# An antibody Fv against ribosome-binding factor A

The surface covered by the starting antibody combined exposed strand residues, flanking loops and a helical arginine. It belonged to ribosome-binding factor A from Planctomycetota, or possibly one domain of that protein.

Target sequence: MSHRNEQIASTIQRAVQAVISRGLNDPRVRGLVSVTKVLVDDDLSKATIYISVLPSERGALTMHGLRAAAKRIRRDVGNVIRLRHTPRLIFRLDDSIKRQSELEQTLKE

Starting Fv: VH: EVQLVQSGAEVKKPGESLKISCKGSGYSFTSYAIGWVRQMPGKGLEWMGIIDPYTSNTRYSPSFQGQVTISADKSISTAYLQWSSLKASDTAMYYCARVFFPGDSISFDIWGQGTMVTVSS VL: DIQMTQSPSTLSASVGDRVTITCRASQSIDNYLAWYQQRPGKAPKLLIYKASTLQSGVPSRFSGSGSGTEFTLTISSLQPDDFATYYCQHGDLDTFRWTFGQGTKVEIK

Co-folded model of the target and the binder:
């Protein structure tokens, strides 16, 4: 069960990354966008997709674009995974990888 | 100061493998992508590829896809360019550069000093 | 693919001359253009980004202009350190493709 959920999360991660890398035709989704982690609920109803964006200044706009495309991304993911119902996709920025800003560099002095 | 320091010059024979390095210092290494640029003797600059060193997400120029491997080890602030089997035509200067995103553009604001790779029998 | 064509390929000039180098894109690239200087035996150095913005530490005798398909780099009064090869470069966040011009070598007359 836990191994199956990990395999599903891994498959979702590759599928979502492929969709993003192919392009979404949304000008808000720009930069080098990576899926860093996928967490699925025990019942496979929801998948939380953690996103890293380079440059980090594009993070908020990218998230707006990804959320606007969530149904399209979910459909494309569903074509790859073989589940009765494709999990609902929730996009979050990866807080653990907050990239340094000019303010942080200034404060180091 | 912000620096990219590359590994030293290499003299190799065809068929040998090689991995050259690019170490960043003086800035948050994972905050910027690293690009690799080739310059053949007497020629211009050619983009090879880019890596996000935090995630290892990598993009290659079509001309270099499958020809080289770009990687990074963020724990030591280092990016790599690697060949599994060198050819004489790989003789060139190789630069790493920090990718800078001014507005909607892509530029290279900090360059390594270059690594000369010579491949001859 | 976008092609970047520089002119001239080689140019002879004297210290004190006004030098103009042109870069032409095969299609409109807005202002997504940078200029680099490469002195003999040295790494390239960023001079100008976004077509006209001077990089920190670059002397004010360097200037860039243009948008769309035609761009120029101007050196108002050539100095001994300016004998080098100059490259234009296009890159944007949409395609993650970079294209360098073939270079313009500025030589002593």
């Amino acid at each position: 069960m836990s191994h199956r959920n990990e395999q599903i999360a891994s498959t979702i991660q590759r599928a979502v990354q492929a969709v993003i890398s192919r392009g979404l035709n949304d000008p808000r989704v720009r930069g080098l966008v990576s899926v860093t982690k996928v967490l699925v609920d025990d019942d496979l109803s929801k998948a939380t997709i953690y996103i890293s964006v380079l440059p980090s200044e594009r993070g908020a706009l990218t998230m707006h674009g990804l959320r606007a495309a969530a149904k399209r991304i979910r459909r494309d993911v569903g074509n790859v995974i073989r589940l009765r119902h494709t999990p609902r996709l929730i996009f979050r920025l990866d807080d653990s990888i907050k990239r340094q800003s000019e303010l942080e560099q200034t404060l180091k002095e | 100061e912000v620096q990219l320091v590359q590994s030293g010059a290499e003299v190799k024979k065809p068929g040998e493998s090689l991995k050259i390095s690019c170490k960043g210092s003086g800035y948050s290494f994972t905050s910027y992508a690293i690009g690799w640029v080739r310059q053949m003797p007497g020629k211009g600059l050619e983009w090879m590829g880019i890596i996000d060193p935090y995630t290892s997400n990598t993009r290659y120029s079509p001309s270099f896809q499958g020809q080289v491997t770009i990687s990074a080890d963020k724990s030591i602030s280092t990016a790599y360019l690697q060949w599994s089997s060198l050819k004489a035509s790989d003789t060139a200067m190789y630069y790493c550069a920090r990718v800078f995103f001014p507005g909607d553009s892509i530029s290279f604001d900090i360059w390594g000093q270059g690594t000369m790779v010579t491949v001859s029998s | 693919d976008i092609q970047m064509t520089q002119s001239p390929s080689t140019l002879s000039a004297s210290v004190g001359d006004r030098v103009t180098i042109t870069c032409r894109a095969s299609q409109s690239i807005d202002n997504y253009l940078a200029w680099y200087q490469q002195r003999p035996g040295k790494a390239p150095k960023l001079l100008i980004y976004k077509a006209s913005t001077l990089q920190s530490g670059v002397p004010s005798r360097f200037s860039g202009s243009g948008s769309g398909t035609e761009f120029t780099l101007t050196i108002s009064s050539l100095q001994p350190d300016d004998f080098a090869t100059y490259y234009c470069q296009h890159g944007d966040l949409d395609t993650f493709r970079w294209t360098f011009g073939q270079g313009t070598k500025v030589e002593i007359k």

All structures and effects on binding were computed, and none was measured. H: and L: mark the binder's heavy and light chains, each numbered sequentially rather than by an antibody convention. Unprefixed residues belong to the target.

## 1. H:P102S

H:P102S replaced a CDR-H3 proline that made no steady target contact. It appeared to improve predicted binding and was carried forward.

The serine hydrogen-bonded to E102, and H:S31 gained contacts with K98, R99 and Q100, while H:D52 stopped packing against L54. Unlike proline, serine offers hydrogen-bond donors and a flexible backbone, which probably helped the loop settle beside the glutamate.

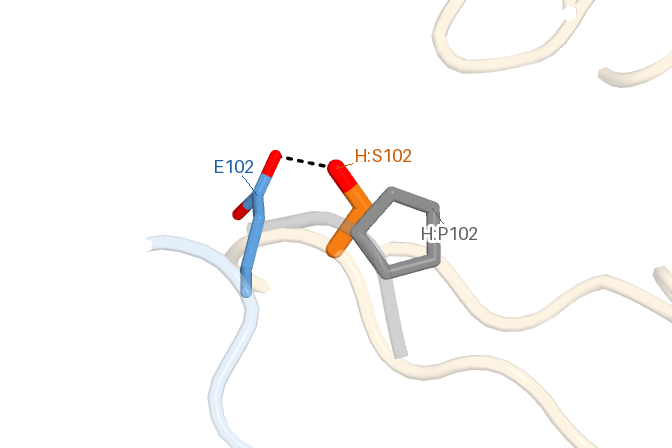
H:P102S beside E102, with the old binder overlaid on the new pose (old side chain gray, new orange, target residues blue). In every panel, a dashed line is a polar contact in that particular model; the text follows the consensus of the predictions, so the two can differ.

## 2. H:T30W, H:Y32H, L:L93D

Consider H:T30W, H:Y32H and L:L93D together. The backbone of H:T30 had bonded to R99, H:Y32 had engaged Q100 and Q105, and L:L93 had touched G31. Relative to the best design so far, predicted affinity was greatly lowered.

The tryptophan packed against I97 and Q100, the aspartate paired with R30 and R58, and the histidine only grazed L54. The pose shifted and H:S31 lost its contacts with K98 through Q100, which the new salt bridges apparently could not offset.

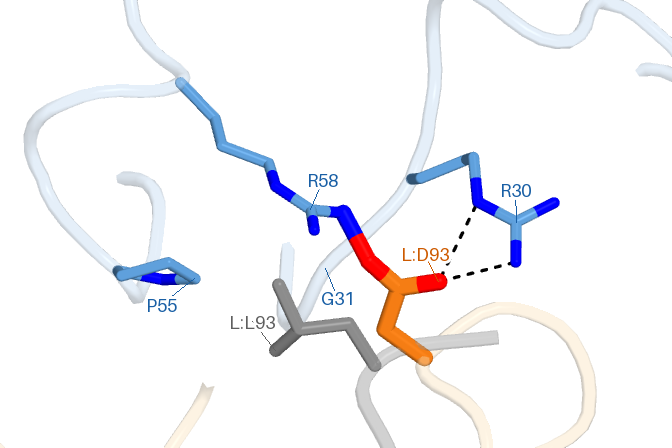
L:L93D with R30, G31, P55 and R58.

## 3. H:D52N, H:S102A, H:D104E

H:D52N, H:S102A and H:D104E altered three polar contacts: H:D52 with S34 and R99, H:S102 with E102, and H:D104 with R30 and R58. For this variant, computed affinity fell sharply.

In a shifted pose, the asparagine lay against L32 and L54, the alanine had no steady partner, and the glutamate paired only with R30. Lost salt bridges and hydrogen bonds plausibly shared the blame.

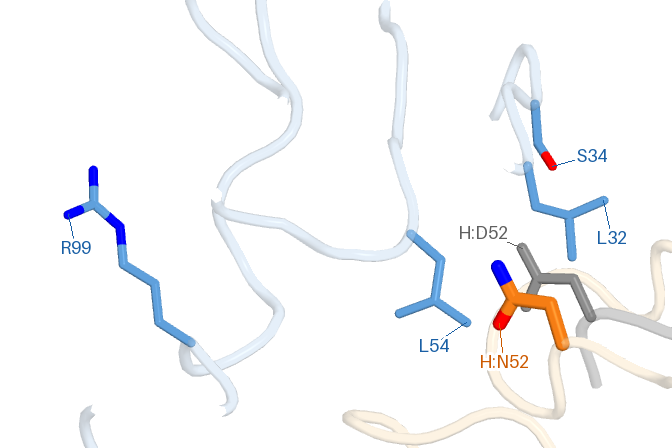
H:D52N with L32, S34, L54 and R99.

## 4. H:R59Y

H:R59Y replaced a CDR-H2 arginine that packed against S21 and L32. Modelled affinity following the replacement turned out lower.

The tyrosine kept L32 but lost S21, and H:N57 lost its hydrogen bond to the V33 backbone. The large, rigid ring may have fitted this helix-side position poorly.

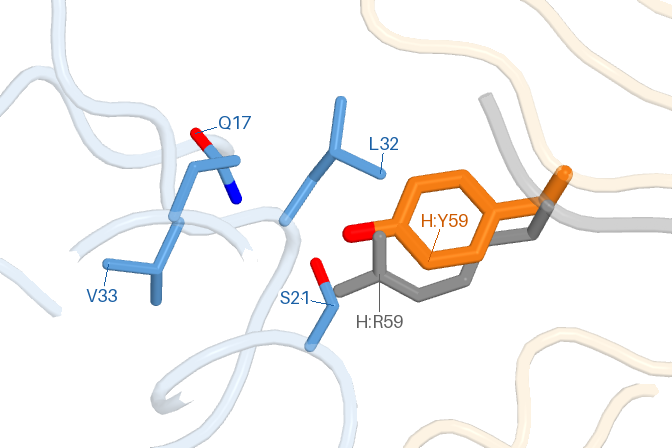
H:R59Y with Q17, S21, L32 and V33.

## 5. H:Y32A, H:D52Y, H:D104E

H:Y32A, H:D52Y and H:D104E changed the partners of Q100 and Q105, of S34 and R99, and of R30 and R58, respectively. The variant gave a large predicted loss of affinity.

The alanine barely reached L54, the new tyrosine packed against L32 and L54, and the glutamate retained only R30. H:Y54 gained contacts with S52 and D94, but CDR-H1 lost its hold on K98 and R99, probably the greater cost.

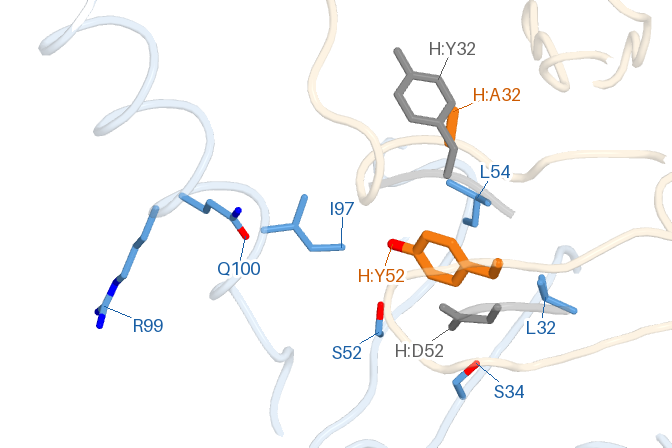
H:D52Y and H:Y32A with L32, S34, L54, R99 and Q100.

## 6. H:F101L

H:F101L replaced the CDR-H3 ring that lay against L54, P55 and Q100, and whose backbone bonded to Q100. It was expected to lower affinity greatly.

The leucine kept the same partners, so its own contacts did not explain the drop. Elsewhere, contacts with R99, S34 and T36 were lost. A flat ring may have seated the binder better than a branched chain.

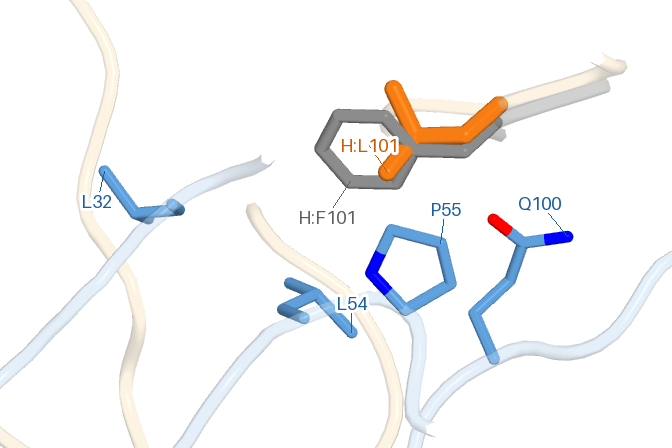
H:F101L with L32, L54, P55 and Q100.

## 7. H:Y32K

H:Y32K replaced the CDR-H1 tyrosine that packed against Q100 and hydrogen-bonded to Q105. It appeared to impair predicted binding severely.

The lysine only brushed L54, the pose shifted, and H:T30 and H:S31 lost contacts with K98 and R99. Histidine and alanine had accompanied similar losses, suggesting that tyrosine's ring and hydroxyl helped position all of CDR-H1.

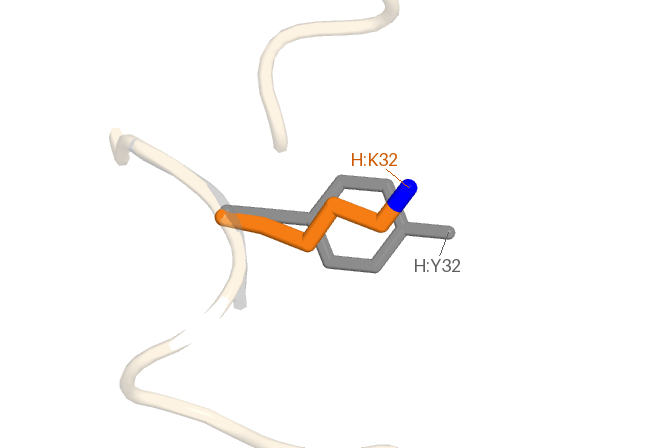
H:Y32K, with the old binder overlaid on the new pose and no target residue near enough to draw.

## 8. H:R59H

Consider H:R59H, at the arginine that touched S21 and L32. Predicted affinity was neither appreciably raised nor lowered, and arginine stayed.

The histidine kept S21 and gave up L32, which H:D52 now touched. Since tyrosine had done the reverse, reaching S21 seemed to matter more here than touching L32 or carrying a full charge.

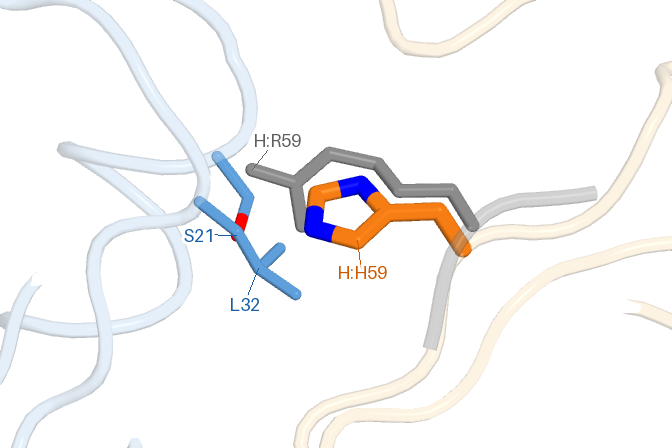
H:R59H with S21 and L32.

## 9. H:Y54V

H:Y54V shortened a CDR-H2 residue that packed against T36 and I97 and hydrogen-bonded to S96. For this variant, computed affinity stayed about level, and the replacement was not kept.

The valine touched only I97, so the tyrosine's other contacts apparently contributed little overall.

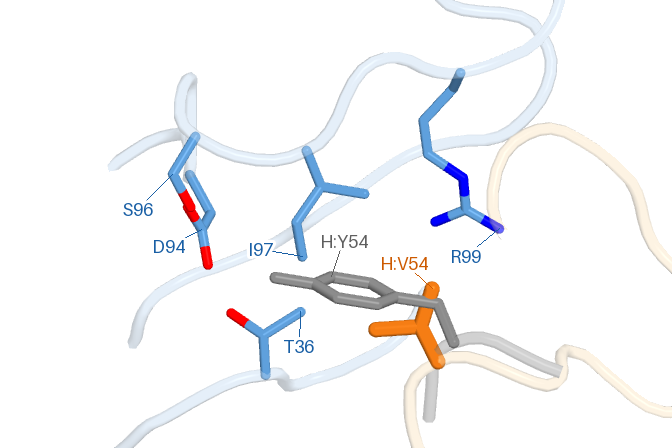
H:Y54V with T36, S96 and I97.

## 10. H:F101Y

H:F101Y added a hydroxyl to the ring facing L54, P55 and Q100. Modelled affinity turned out lower, though less so than with leucine.

The same partners remained, but CDR-H2 lost contacts with S34 and T36. The site seemed to favor an aromatic shape while having little room for an added polar group.

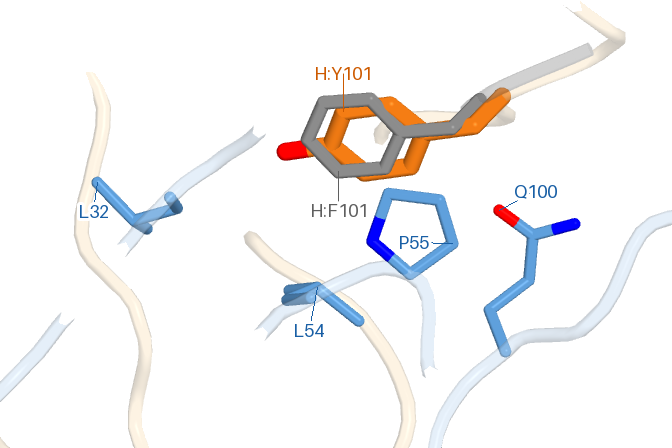
H:F101Y with L32, L54, P55 and Q100.

## 11. H:D52Y, H:N57V, H:F100L

H:D52Y, H:N57V and H:F100L came together. H:D52 had bonded to S34 and R99, H:N57 had touched Q17 and bonded to V33 and S34, and H:F100 had packed against Q100 and Q105. The result was a large predicted loss of affinity.

In a shifted pose, the tyrosine met L32, S34, S52 and L54, the valine touched Q17 and S34, and the leucine had no steady contact. Extra strand packing apparently could not compensate for losing K98 and R99.

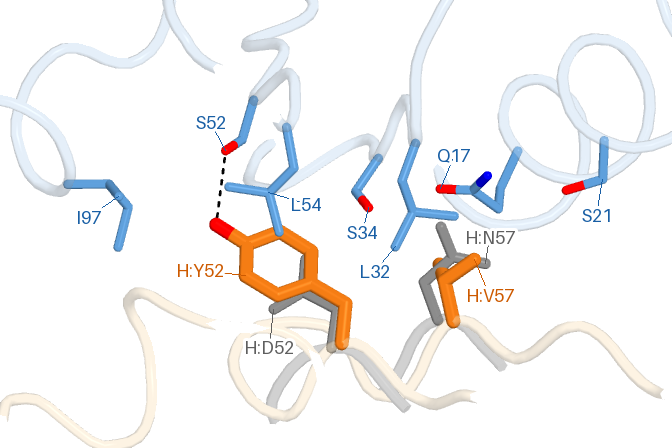
H:D52Y and H:N57V with Q17, L32, S34, S52 and L54.

## 12. H:S31Y, H:N57Q, H:F101Q

H:S31Y, H:N57Q and H:F101Q touched all three heavy-chain loops. H:S31 had held K98 through Q100, H:N57 had met Q17, V33 and S34, and H:F101 had covered L54, P55 and Q100. The combination was expected to lower affinity greatly.

No reliable pose emerged, so new contacts could not be assigned. Losing the H:F101 ring was a plausible contributor, given step 6.

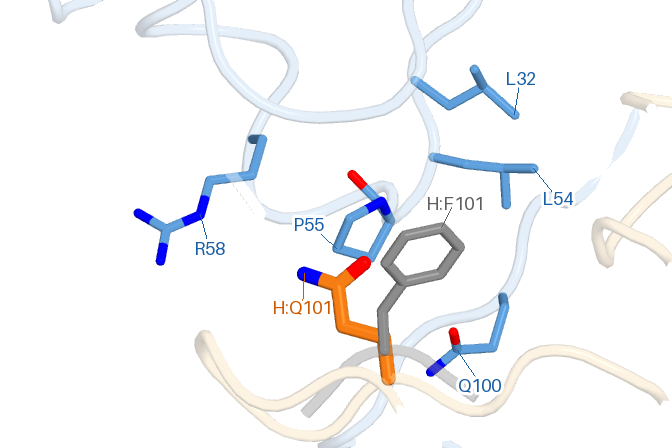
H:F101Q, overlaid on the earlier design's pose, with L54, P55 and Q100.

## 13. H:I50L, H:Y54G, H:N57L

H:I50L, H:Y54G and H:N57L remodelled CDR-H2. H:I50 had touched L32, H:Y54 had met T36, S96 and I97, and H:N57 had touched Q17 and bonded to V33 and S34. Together they appeared to improve predicted binding, and all three were carried forward.

Both leucines packed against L32, H:L57 also touched Q17, and the glycine only skimmed I97 and R99. Better nonpolar cover of L32 may have outweighed the lost hydrogen bonds, including that from H:D52 to S34, although no replacement could be credited alone.

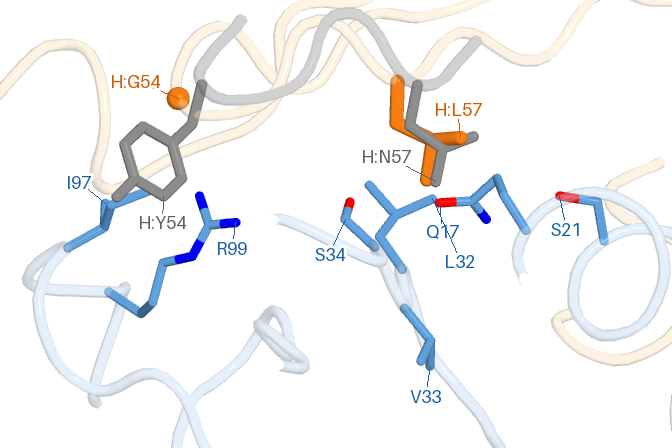
H:N57L and H:Y54G with Q17, L32, V33, S34, I97 and R99.

## 14. H:T55S, H:S102D, H:D104E

Consider H:T55S, H:S102D and H:D104E, whose original residues engaged S34, E102 and the R30/R58 pair, respectively. Relative to the best design so far, predicted affinity was greatly lowered.

The serine kept the hydrogen bond to S34 but not the packing. The aspartate had no steady partner, and the glutamate retained only a backbone bond to R30. Repulsion from E102 and the lost salt bridges may both have driven the accompanying shift in pose.

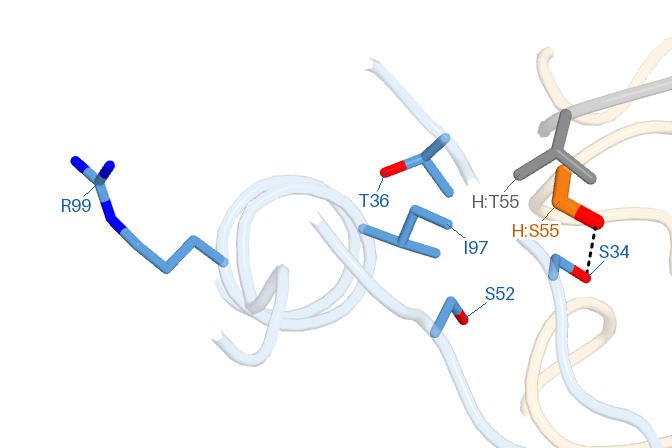
H:T55S with S34, T36 and S52.

## 15. L:D94W

L:D94W replaced a CDR-L3 aspartate that formed a salt bridge with R30. For this variant, computed affinity rose, and the replacement was carried forward.

The tryptophan packed against R30, as H:D104 now did too. H:R59 and L:L93 gained hydrogen bonds to the backbones of S21 and G31, respectively. With H:D104 already balancing the arginine's charge, an aromatic face, perhaps making a cation–π interaction, probably offered more than a second carboxylate.

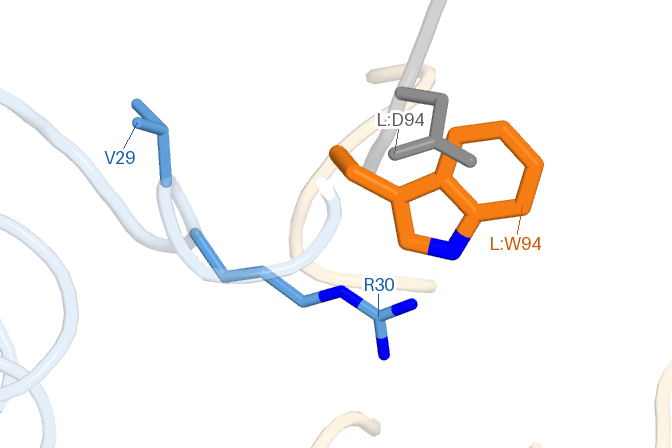
L:D94W with V29 and R30.

## 16. H:D52H, H:F101Q, L:L93E

H:D52H, H:F101Q and L:L93E came next. H:D52 had paired with R99, H:F101 had covered L32, L54, P55 and Q100, and L:L93 had lain against R30, G31, P55 and R58. Modelled affinity turned out far lower.

The complex could not be placed with confidence. Making two nonpolar residues polar while removing a salt bridge probably left too little to anchor it.

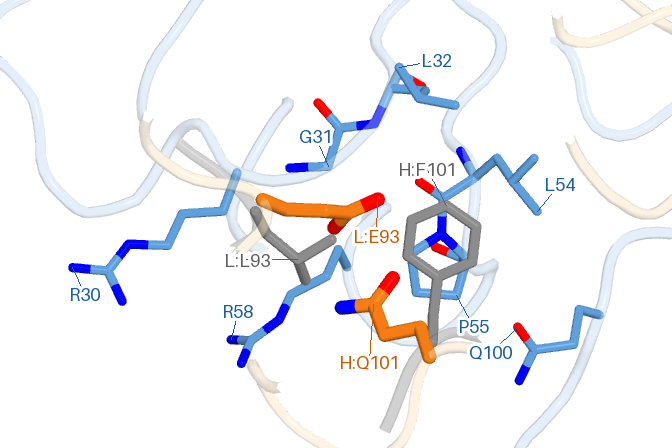
L:L93E and H:F101Q, overlaid on the earlier design's pose, with R30, G31, L32, L54, P55 and R58.

## 17. H:F101K, H:D104L, L:Y32N

H:F101K, H:D104L and L:Y32N replaced the ring over L32, L54, P55 and Q100, the aspartate bridging R30 and R58, and a tyrosine that grazed R30. The variant gave a large predicted loss of affinity.

Again no dependable pose was found. Placing a charge on the nonpolar patch while removing the arginines' partner was a likely cause.

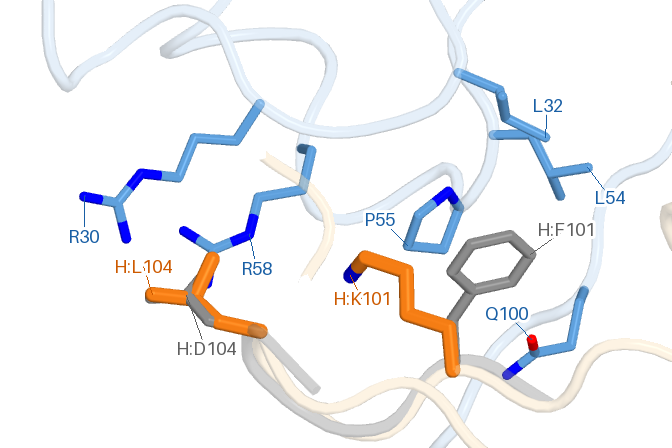
H:F101K and H:D104L, overlaid on the earlier design's pose, with R30, L32, L54, P55 and R58.

## What the predictions favored

The best design overall combined H:I50L, H:Y54G, H:N57L, H:P102S and L:D94W. Its modelled interface was confident, and its predicted binding far exceeded that of the starting Fv.

Final Fv: VH: EVQLVQSGAEVKKPGESLKISCKGSGYSFTSYAIGWVRQMPGKGLEWMGLIDPGTSLTRYSPSFQGQVTISADKSISTAYLQWSSLKASDTAMYYCARVFFSGDSISFDIWGQGTMVTVSS VL: DIQMTQSPSTLSASVGDRVTITCRASQSIDNYLAWYQQRPGKAPKLLIYKASTLQSGVPSRFSGSGSGTEFTLTISSLQPDDFATYYCQHGDLWTFRWTFGQGTKVEIK

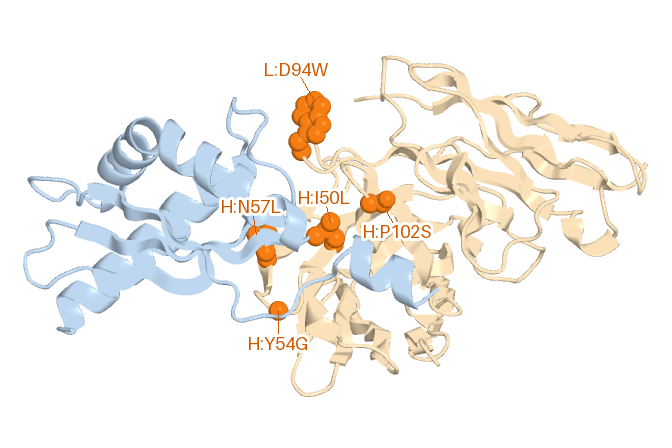
The final complex, with the target pale blue, the binder pale orange and side chains differing from the start as orange spheres.

The predictions favored nonpolar cover for L32, L54 and P55. Phenylalanine at H:101 was central, supported by leucines at H:50, H:57 and L:93 and by L:F96.

Around that patch, they favored tyrosine at H:32 for Q100 and Q105, with H:T30 and H:S31 bonding along K98 through Q100. Serine at H:102 suited E102, which also paired with L:K50, and tryptophan at L:94 suited R30. Aspartates at H:52 and H:104 paired with R99 and with R30 and R58, respectively. Every variant altering either fared far worse, though always alongside other replacements.

H:54 tolerated small residues, and H:59 accepted histidine. The predictions argued against tyrosine at H:59, against replacing H:F101 or H:Y32, and against new contacts gained at the cost of the hold on K98 through Q100.